# Round by round: a nanobody on a response regulatory domain

The target is a response regulatory domain-containing protein from Gemmatimonadota, and the binder is a 113-residue nanobody. Numbering runs sequentially along each chain.

Target: MPTPDDDATRLAVLIISHDPLASALLGAAVEIAGHAPHFPQDGERVRVSLLRVRPRLVLVDCEHDEACSESFVGPSLMTGARILLFRSSRSRVPVKDFVSRLGLRTVELPSDSAFLMQQIRDSLAH

Starting binder: EVQLVESGGGVVQPGGSLRLSCVASRIDFGLLFMAWYRQTPGNQRDWLATIGIFGTKTYADSVKGRFTVSRDNAKNTVYLQMNSLRPEDTALYYCRDEVFKYWGQGTLVTVSS

The two are predicted to dock like this:
């Protein structure tokens, strides 16, 4: 049977990526970090996903144009959610100006699994 | 091509129990975050429960305490144990792969006295 403290410390984490393999790997990392992964539904705009899930942390793939945008990230921060951006080391998409302006953290993939889990835990702390 | 096939639906009296099964084929089940949804006529599919790759379970408030999701990776199967069923639980029940976004065809649950 699950222990009672799992419910008390488990936070919702919304994962937004067009790449199903990246979504699975990020979901696994969130689960191993002790938290609950959530994903956008079919055809759901990312703003709707945000309001439905009410996440404490949003993991955003920088290649996801709708989510990796100031128009999504700004309102997400206003809800009190933390943002952690992910970028493929092979990505040709330039880093957008709002990322540095808002002081957001970007983690490259592939990444050591322990480092990835620690970034998720650090983002959820405080 | 990925297939998700639900089974175990049927007619049950209020207060009864049912166990739904969903078998996945042609996909690496070990990479799937599996979920259960239900749908009544004229409405969108409502999320009920999700089970992660390592067994992390989450539930909608409407079913928490009554429904239990579980998985058996050796059988490529996810289950929904439904207890204390109510007439408002009458719906078509779907399993779903949250990562690759495939849907099953659904299994009907009818709760009536």
């Amino acid at each position: 049977m699950p222990t009672p403290d799992d419910d008390a410390t488990r936070l919702a984490v919304l994962i937004i990526s067009h790449d199903p393999l990246a979504s699975a790997l990020l979901g696994a990392a969130v689960e191993i970090a002790g938290h609950a992964p959530h994903f956008p539904q079919d055809g759901e705009r990312v703003r709707v996903s945000l309001l439905r899930v009410r996440p404490r942390l949003v993991l955003v793939d920088c290649e996801h144009d709708e989510a990796c945008s100031e128009s999504f990230v700004g309102p997400s921060l206003m809800t009190g959610a933390r943002i952690l951006l992910f970028r493929s080391s092979r990505s040709r998409v330039p880093v957008k100006d709002f990322v540095s302006r808002l002081g957001l953290r970007t983690v490259e993939l592939p990444s050591d699994s322990a480092f990835l889990m620690q970034q998720i835990r650090d983002s959820l702390a405080h | 091509e990925v297939q998700l096939v639900e089974s175990g639906g049927g007619v049950v009296q209020p207060g009864g129990s049912l166990r739904l099964s969903c078998v996945a084929s042609r996909i690496d089940f070990g990479l799937l975050f599996m979920a259960w949804y239900r749908q009544t006529p004229g409405n969108q599919r409502d999320w009920l429960a999700t089970i992660g790759i390592f067994g992390t379970k989450t539930y909608a408030d409407s079913v928490k305490g009554r429904f239990t999701v579980s998985r058996d990776n050796a059988k490529n199967t996810v289950y929904l144990q439904m207890n204390s069923l109510r007439p408002e639980d009458t719906a078509l029940y779907y399993c779903r792969d949250e990562v690759f976004k495939y849907w099953g065809q659904g299994t009907l649950v009818t709760v009536s006295s």

Nothing here was measured in a laboratory: the structures and the effects on binding are all computational predictions.

## CDR1 and the tip of CDR2

Round 1 combined three substitutions, F33W, F54Y and F100V. In the parent, here the starting design, F33 in CDR1 lay against G27, P37 and F39 of the target. F54 in CDR2 covered A28, E31 and I32 and made a backbone hydrogen bond to E31, while F100 in CDR3 rested on P20. Once all three were introduced, the binder became a weaker binder by prediction, and the parent stayed. The model gave no trustworthy placement for the new side chains, so contacts cannot explain the drop. Tryptophan's extra bulk at 33 is one possible cause.

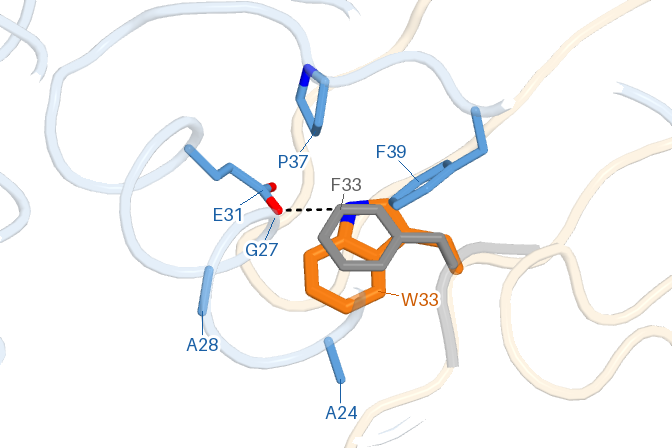
F33W, with the old side chain in gray, the new one in orange and target residues A24, G27, A28, E31, P37 and F39 in blue. Only one of the repeated predictions is pictured each time, with dashes for its possible hydrogen bonds; the text follows the consensus of the predictions, so the two can differ.

Round 2 paired F33V with G55K. F33 had the same three target neighbors as before, and G55 in CDR2 contributed a backbone hydrogen bond to E31. The F33V/G55K variant's predicted affinity for the target decreased by a wide margin, so the parent was kept. Again no reliable pose emerged. Valine is much smaller than phenylalanine and has no ring, which probably left the surface around P37 and F39 poorly covered, though the lysine may share the blame.

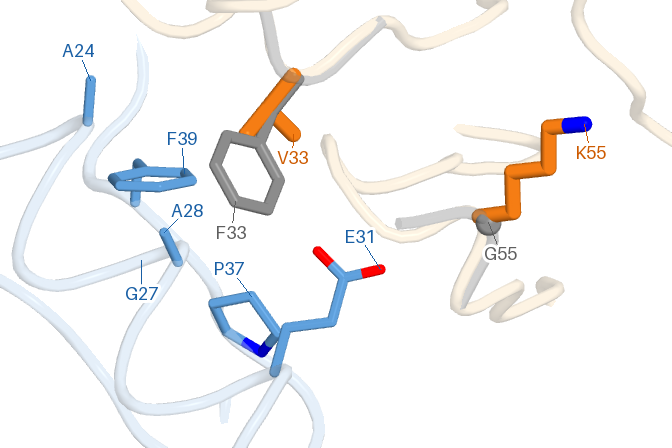
F33V and G55K laid onto the earlier design's pose, near target residues A24, G27, A28, E31, P37 and F39.

Round 3 joined F54Y to E98Q. F54 still sat on A28, E31 and I32 with its backbone bonded to E31, and E98 in CDR3 leaned on the target's F39. Binding to the target under F54Y and E98Q was predicted to be improved, and both substitutions went into the parent. Y54 and Q98 kept every contact of the residues they replaced. Elsewhere, F33 gained A24 and E31, and T56 gained A36. That broader contact may account for the gain, but the round does not show which substitution mattered.

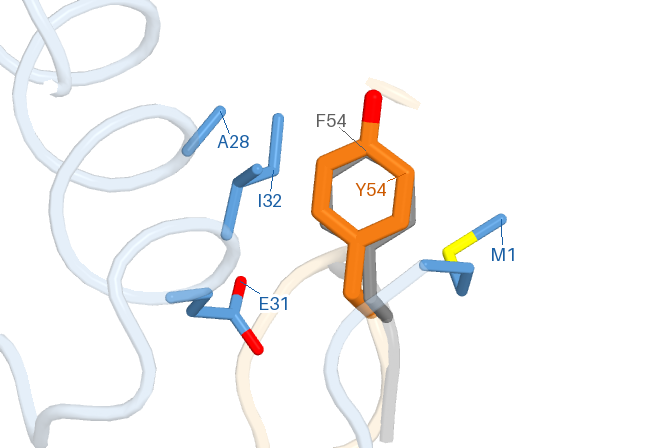
F54Y beside target residues M1, A28, E31 and I32.

## The CDR3 patch and its CDR2 neighbors

Round 4 moved to CDR3 with V99Y and F100W. V99 was nestled among P20, S23, A24 and F39 of the target, and F100 touched P20. Once both were introduced, the binder became a much weaker binder in the model, and the parent was unchanged. No dependable contacts were predicted. The likeliest reading is that two larger aromatic side chains did not fit where valine and phenylalanine had.

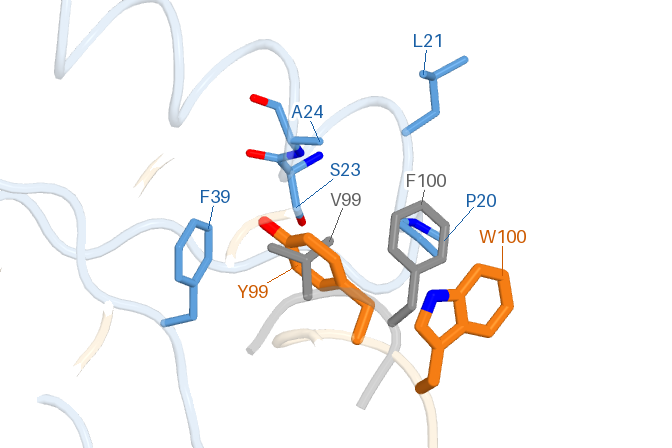
V99Y and F100W near target residues P20, L21, S23, A24 and F39.

Round 5 made two CDR2 substitutions, Y54L and T58I. Y54 packed against A28, E31 and I32 and held a backbone hydrogen bond to E31; T58 sat against H38 of the target. The Y54L/T58I variant's computed affinity decreased, and the parent stood. L54 kept the backbone bond but no longer reached A28, and F33 lost E31. I58 actually added A36 to its contacts. The loss of tyrosine's broad ring therefore looks like the more probable cause.

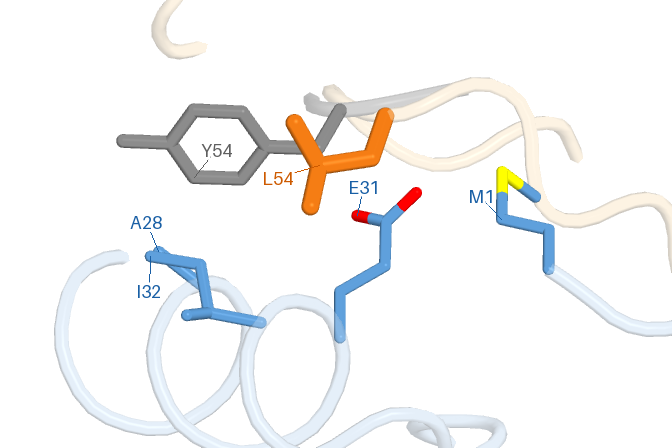
Y54L near target residues M1, A28, E31 and I32.

Round 6 put I53L together with V99P. I53 met the target through a backbone hydrogen bond to E31, and V99 filled the patch formed by P20, S23, A24 and F39. Binding under I53L and V99P was predicted to be impaired, so neither was carried forward. L53 kept its backbone bond, whereas P99 retained only A24. K101 also lost its hydrogen bond to the backbone of P40, and T56 lost R10. New contacts from F29 and F100 to L21 apparently did not make up for the shrunken hydrophobic contact at 99.

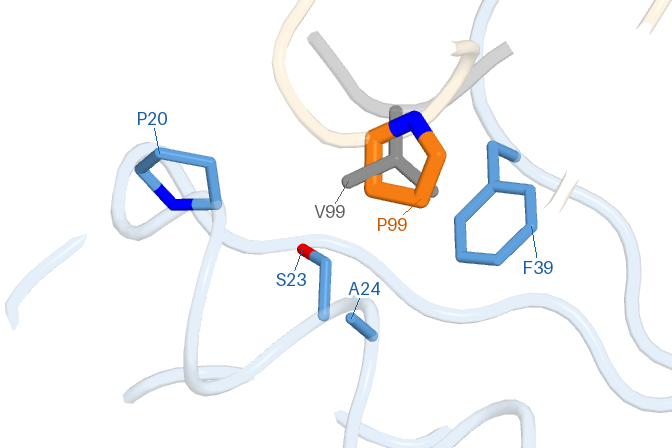
V99P near target residues P20, S23, A24 and F39.

Round 7 brought in I53V, Y54W and V99T. The parent's I53 and Y54 both had backbone hydrogen bonds to E31, Y54 also covered A28, E31 and I32, and V99 packed on P20, S23, A24 and F39. Once the three were introduced, the binder became a far weaker binder, according to the prediction, and the parent remained. V53 and W54 reproduced the old contacts. T99 made only slight contact with P20 and A24, and K101 again lost its bond to P40. Threonine's polar hydroxyl probably suits this greasy patch less well than valine.

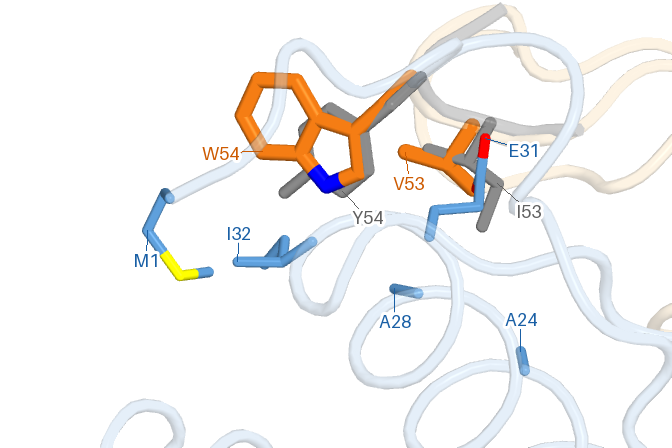
Y54W and I53V near target residues M1, A24, A28, E31 and I32.

## The D42 edge and the E31 side

Round 8 combined F33Y with R96L. F33 touched A24, G27, E31, P37 and F39, while R96 in CDR3 formed a salt bridge with the target's D42. The F33Y/R96L variant's affinity was maintained, as far as the model could tell, and the parent was retained. Y33 kept all five contacts and added side-chain hydrogen bonds to E31 and to the backbone of G27 and A28. L96 had no lasting contact with the target. The new hydrogen bonds may have offset the lost salt bridge.

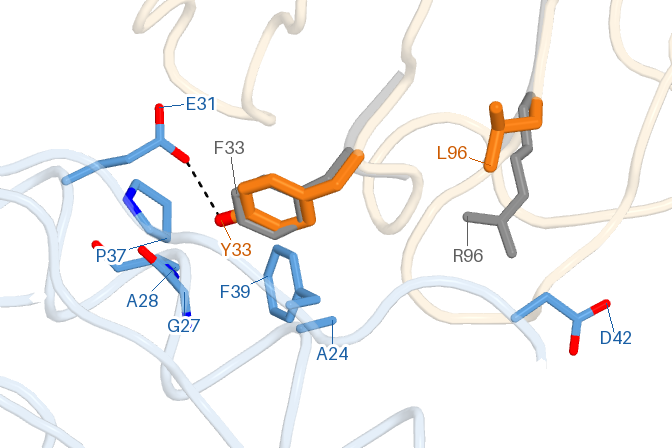
F33Y and R96L near target residues A24, G27, A28, E31, P37, F39 and D42.

Round 9 introduced L31F, G52Y and R96M. L31 in CDR1 packed on L21 and A24, G52 in CDR2 only grazed E31, and R96 had its salt bridge with D42. Binding to the target under this trio was predicted to be severely impaired, leaving the parent in place. The predicted complex was too uncertain to read contacts from. Glycine has no side chain, so a tyrosine at 52 may simply have been too large for the space.

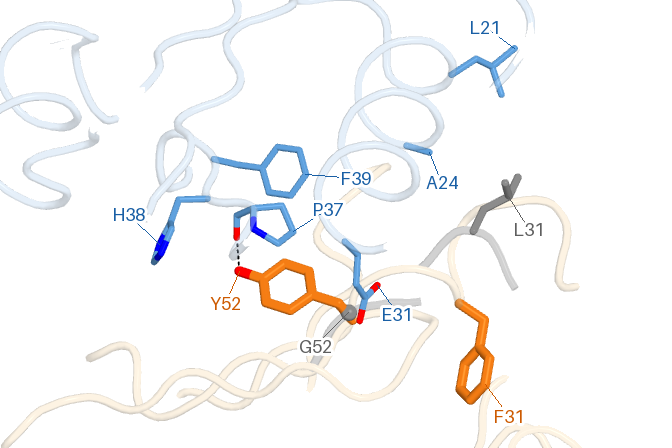
G52Y and L31F near target residues L21, A24, E31, P37, H38 and F39.

Round 10 changed G55H, T56I and R96Q. G55 offered a backbone hydrogen bond to E31. T56 packed on R10, E31 and A36 and bonded to E31 through both backbone and side chain. R96 still paired with D42. Once these were introduced, the binder became a tighter binder in the prediction, and all three joined the parent. H55 ended up only lightly against E31, and Q96 merely brushed D42. I56 lost the side-chain hydrogen bond but kept the rest. Its more hydrophobic surface beside A36 may have helped, though the three effects cannot be separated.

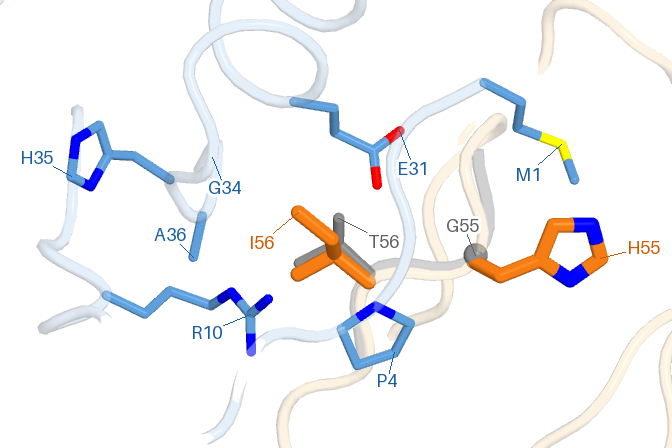
T56I and G55H near target residues M1, P4, R10, E31, G34, H35 and A36.

Round 11 returned to the same pair of positions with H55Y and I56H. H55 made slight contact with E31; I56 lay on R10, E31 and A36 and had a backbone hydrogen bond to E31. The H55Y/I56H variant's predicted affinity decreased greatly, and the parent was kept. Y55 formed a backbone bond to E31, and H56 a hydrogen bond to R10, yet H56 lost A36 and F33 lost E31. Trading a greasy side chain for a polar one at 56 is a plausible cause.

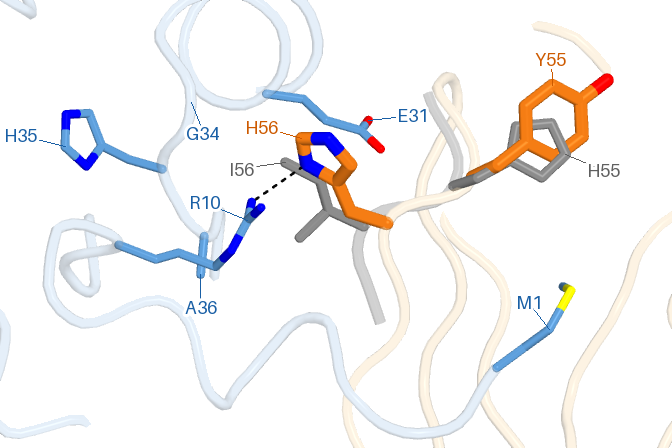
I56H and H55Y near target residues M1, R10, E31, G34, H35 and A36.

Round 12 carried L31W, G52V and T58L. All three parent residues had only light contact with the target: L31 with A24, G52 with E31, and T58 with A36. Binding under the three substitutions was predicted to be strongly impaired, and the parent did not change. With no settled pose, the contacts offer no explanation. Each new side chain is larger than the old one, so crowding is a reasonable guess.

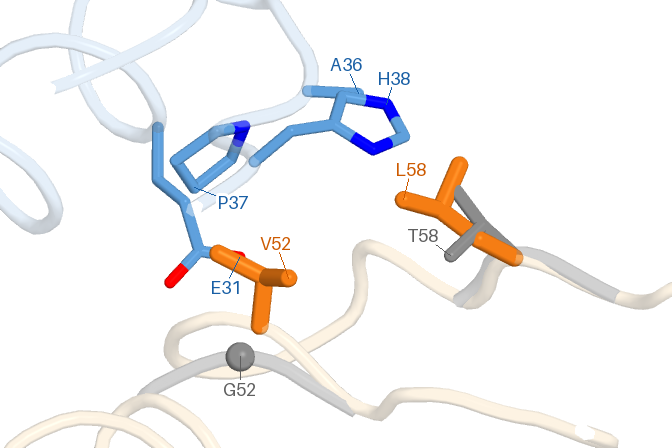
T58L and G52V laid onto the earlier design's pose, near target residues E31, A36, P37 and H38.

## All three loops revisited

Round 13 shortened two CDR2 side chains through Y54V and I56V. Y54 now reached M1 and P2 of the target as well as A28, E31 and I32, and I56 covered R10, E31 and A36. Both had backbone hydrogen bonds to E31. Once both were introduced, the binder became a much weaker binder, the model predicted, and the parent held. The backbone bonds survived, but V54 packed only on E31, and V56 lost A36. Smaller side chains covering less surface would explain this.

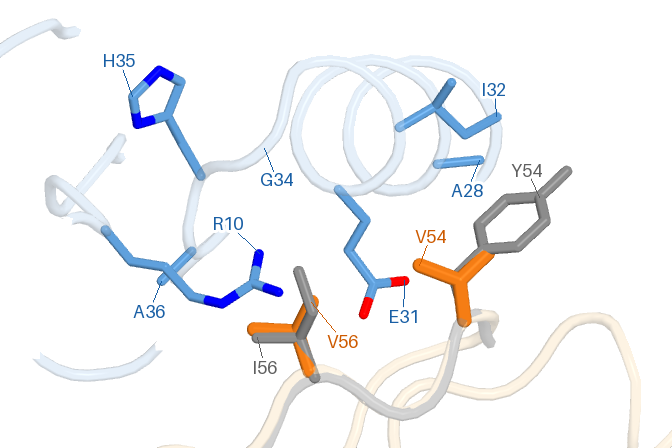
I56V and Y54V near target residues R10, A28, E31, I32, G34, H35 and A36.

Round 14 set F33Y alongside Q98E, which restored the glutamate of the starting design. F33 packed on A24, G27, E31, P37 and F39, and Q98 on F39. The F33Y/Q98E variant's predicted affinity for the target increased, and both became part of the parent. Y33 kept its packing and gained side-chain hydrogen bonds to E31 and to the backbone of G27 and A28. E98 touched F39 and P40 only lightly. L31 gained L21, H55 a backbone bond to E31, and T58 packing on H38. The tyrosine's added hydrogen bonds are a likely contributor.

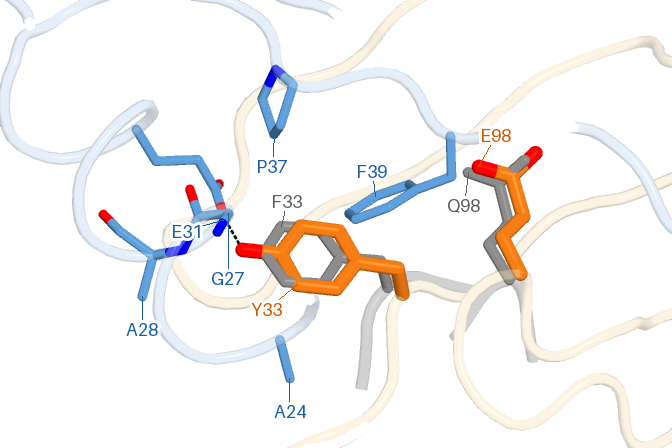
F33Y and Q98E near target residues A24, G27, A28, E31, P37 and F39.

Round 15 altered three CDR2 residues: G52K, I53K and Y54H. G52 lightly touched E31, I53 gave it a backbone hydrogen bond, and Y54 did the same while covering A28, E31 and I32. Binding with this trio in place was predicted to be badly impaired, so the parent continued. No contacts could be assigned with confidence. Histidine's smaller ring may have covered the helix less well than tyrosine, but the two lysines cloud the picture.

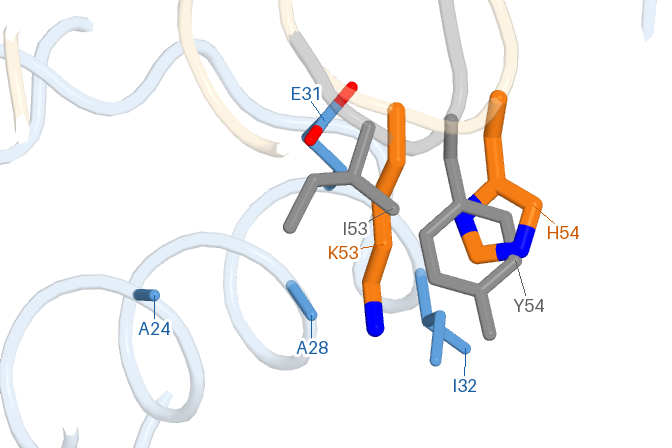
Y54H and I53K laid onto the earlier design's pose, near target residues A24, A28, E31 and I32.

Round 16 tested Y33W with E98M. Y33 had its five packing contacts and its hydrogen bonds to E31 and the backbone of G27 and A28; E98 lightly touched F39 and P40. Once the pair was introduced, the binder became a far weaker binder by computation, and the parent stayed. W33 kept a hydrogen bond to E31 but lost those to the G27 and A28 backbone, which may have been costly. M98 packed on F39, and a few contacts appeared elsewhere, so the contacts explain the size of the drop only in part.

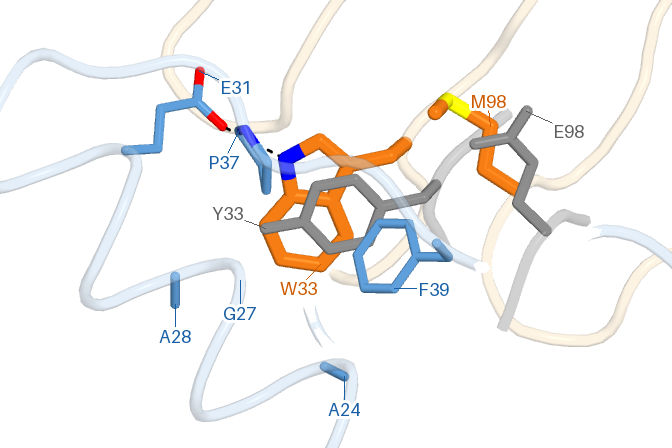
Y33W and E98M near target residues A24, G27, A28, E31, P37 and F39.

Round 17 paired G52F with K101H. G52 again only skimmed E31, while K101 in CDR3 hydrogen-bonded to the backbone of P40 and packed on D42. The G52F/K101H variant's modelled affinity decreased heavily, and the parent was unchanged. The new residues had no clear placement. Lysine's positive charge suits the acidic D42, and histidine is mostly neutral at ordinary pH, so a weaker attraction there is possible.

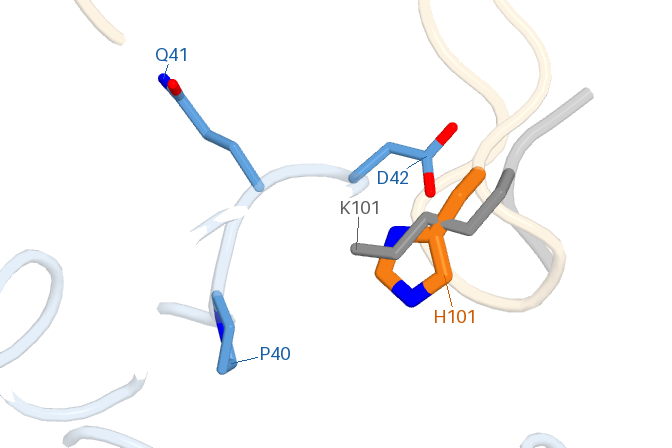
K101H near target residues P40, Q41 and D42.

Round 18 substituted L31T and K57G. L31 packed on L21, and K57 in CDR2 lightly touched R10. Binding under L31T and K57G was predicted to be greatly impaired, and the parent was retained. T31 just met A24, and G57 touched nothing consistently. Next door, H55 and I56 lost their backbone bonds to E31, and I56 also lost A36. Glycine's flexibility may have loosened that stretch of the loop.

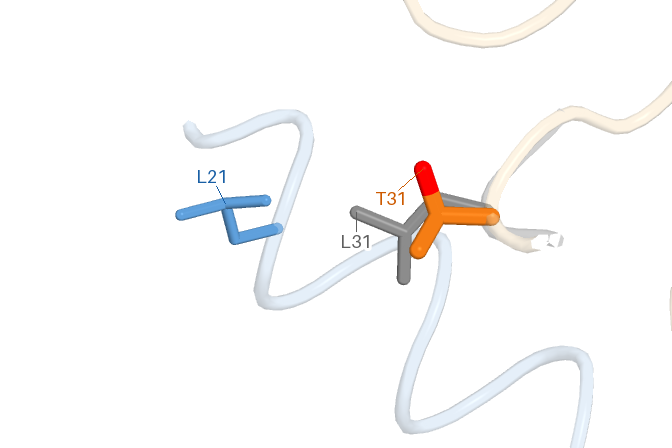
L31T near target residue L21.

Round 19 combined G52K and V99A. G52 made its usual faint contact with E31, and V99 packed on P20, S23 and F39. Once both were introduced, the binder became a much weaker binder in the prediction, so the parent survived. No firm pose was available for comparison. Alanine is smaller than valine and probably filled the hydrophobic patch less completely.

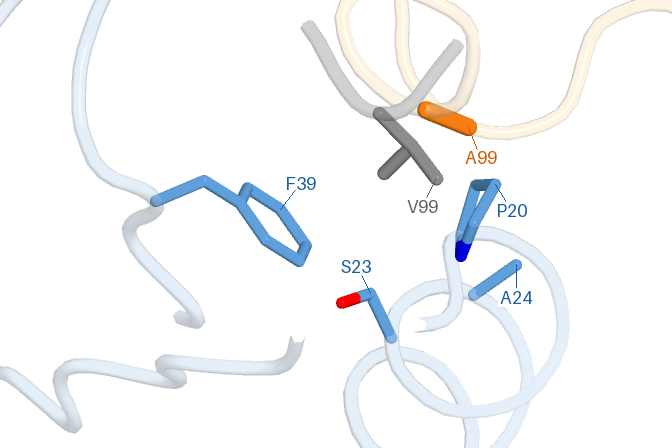
V99A laid onto the earlier design's pose, near target residues P20, S23, A24 and F39.

The parent after round 14 was therefore the overall best, predicted to bind far more strongly than the starting design. It differs from that design by F33Y, F54Y, G55H, T56I and R96Q.

Final binder: EVQLVESGGGVVQPGGSLRLSCVASRIDFGLLYMAWYRQTPGNQRDWLATIGIYHIKTYADSVKGRFTVSRDNAKNTVYLQMNSLRPEDTALYYCQDEVFKYWGQGTLVTVSS

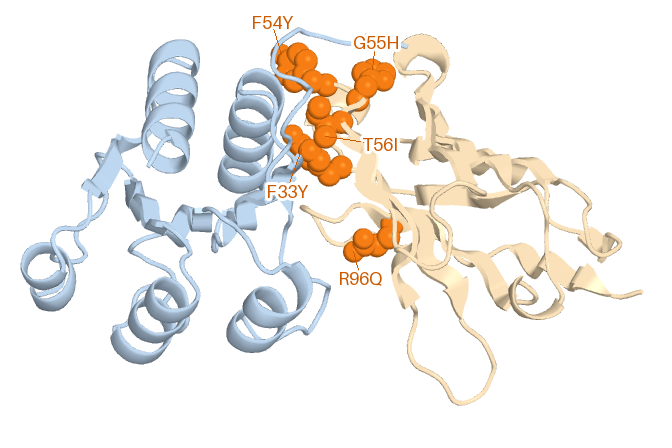
The whole final complex, with the target in pale blue, the binder in pale orange and the side chains that differ from the start as orange spheres.

## What this target wants from a binder

The predictions favor an aromatic side chain at 33 that can also hydrogen-bond. Tyrosine appeared in one neutral and one improved combination, while both combinations with tryptophan and the one with valine fell short. At 54, tyrosine is favored for covering A28, E31 and I32. Leucine, valine and histidine all came with losses, and so did tryptophan, though its contacts held and its partners may be to blame.

At 56, isoleucine looks best suited to R10, E31 and A36; the histidine and valine combinations both lost A36. Around it, backbone hydrogen bonds from CDR2 to E31 recur throughout, but they did not rescue designs whose side chains fitted poorly. Position 52 is best left as glycine, since every combination with something larger was predicted to be much weaker.

In CDR3, keep valine at 99 against P20, S23 and F39. Tyrosine, proline, threonine and alanine each came with a loss. Lysine at 101 suits P40 and D42, on the evidence of one combined round. The salt bridge from R96 to D42 seems dispensable, as glutamine there was part of an improvement. Leucine at 31 is also worth keeping, because phenylalanine, tryptophan and threonine all accompanied large drops.

Most of these substitutions arrived together, so each preference is a lean rather than a proof, and whether any of these designs really binds is unknown.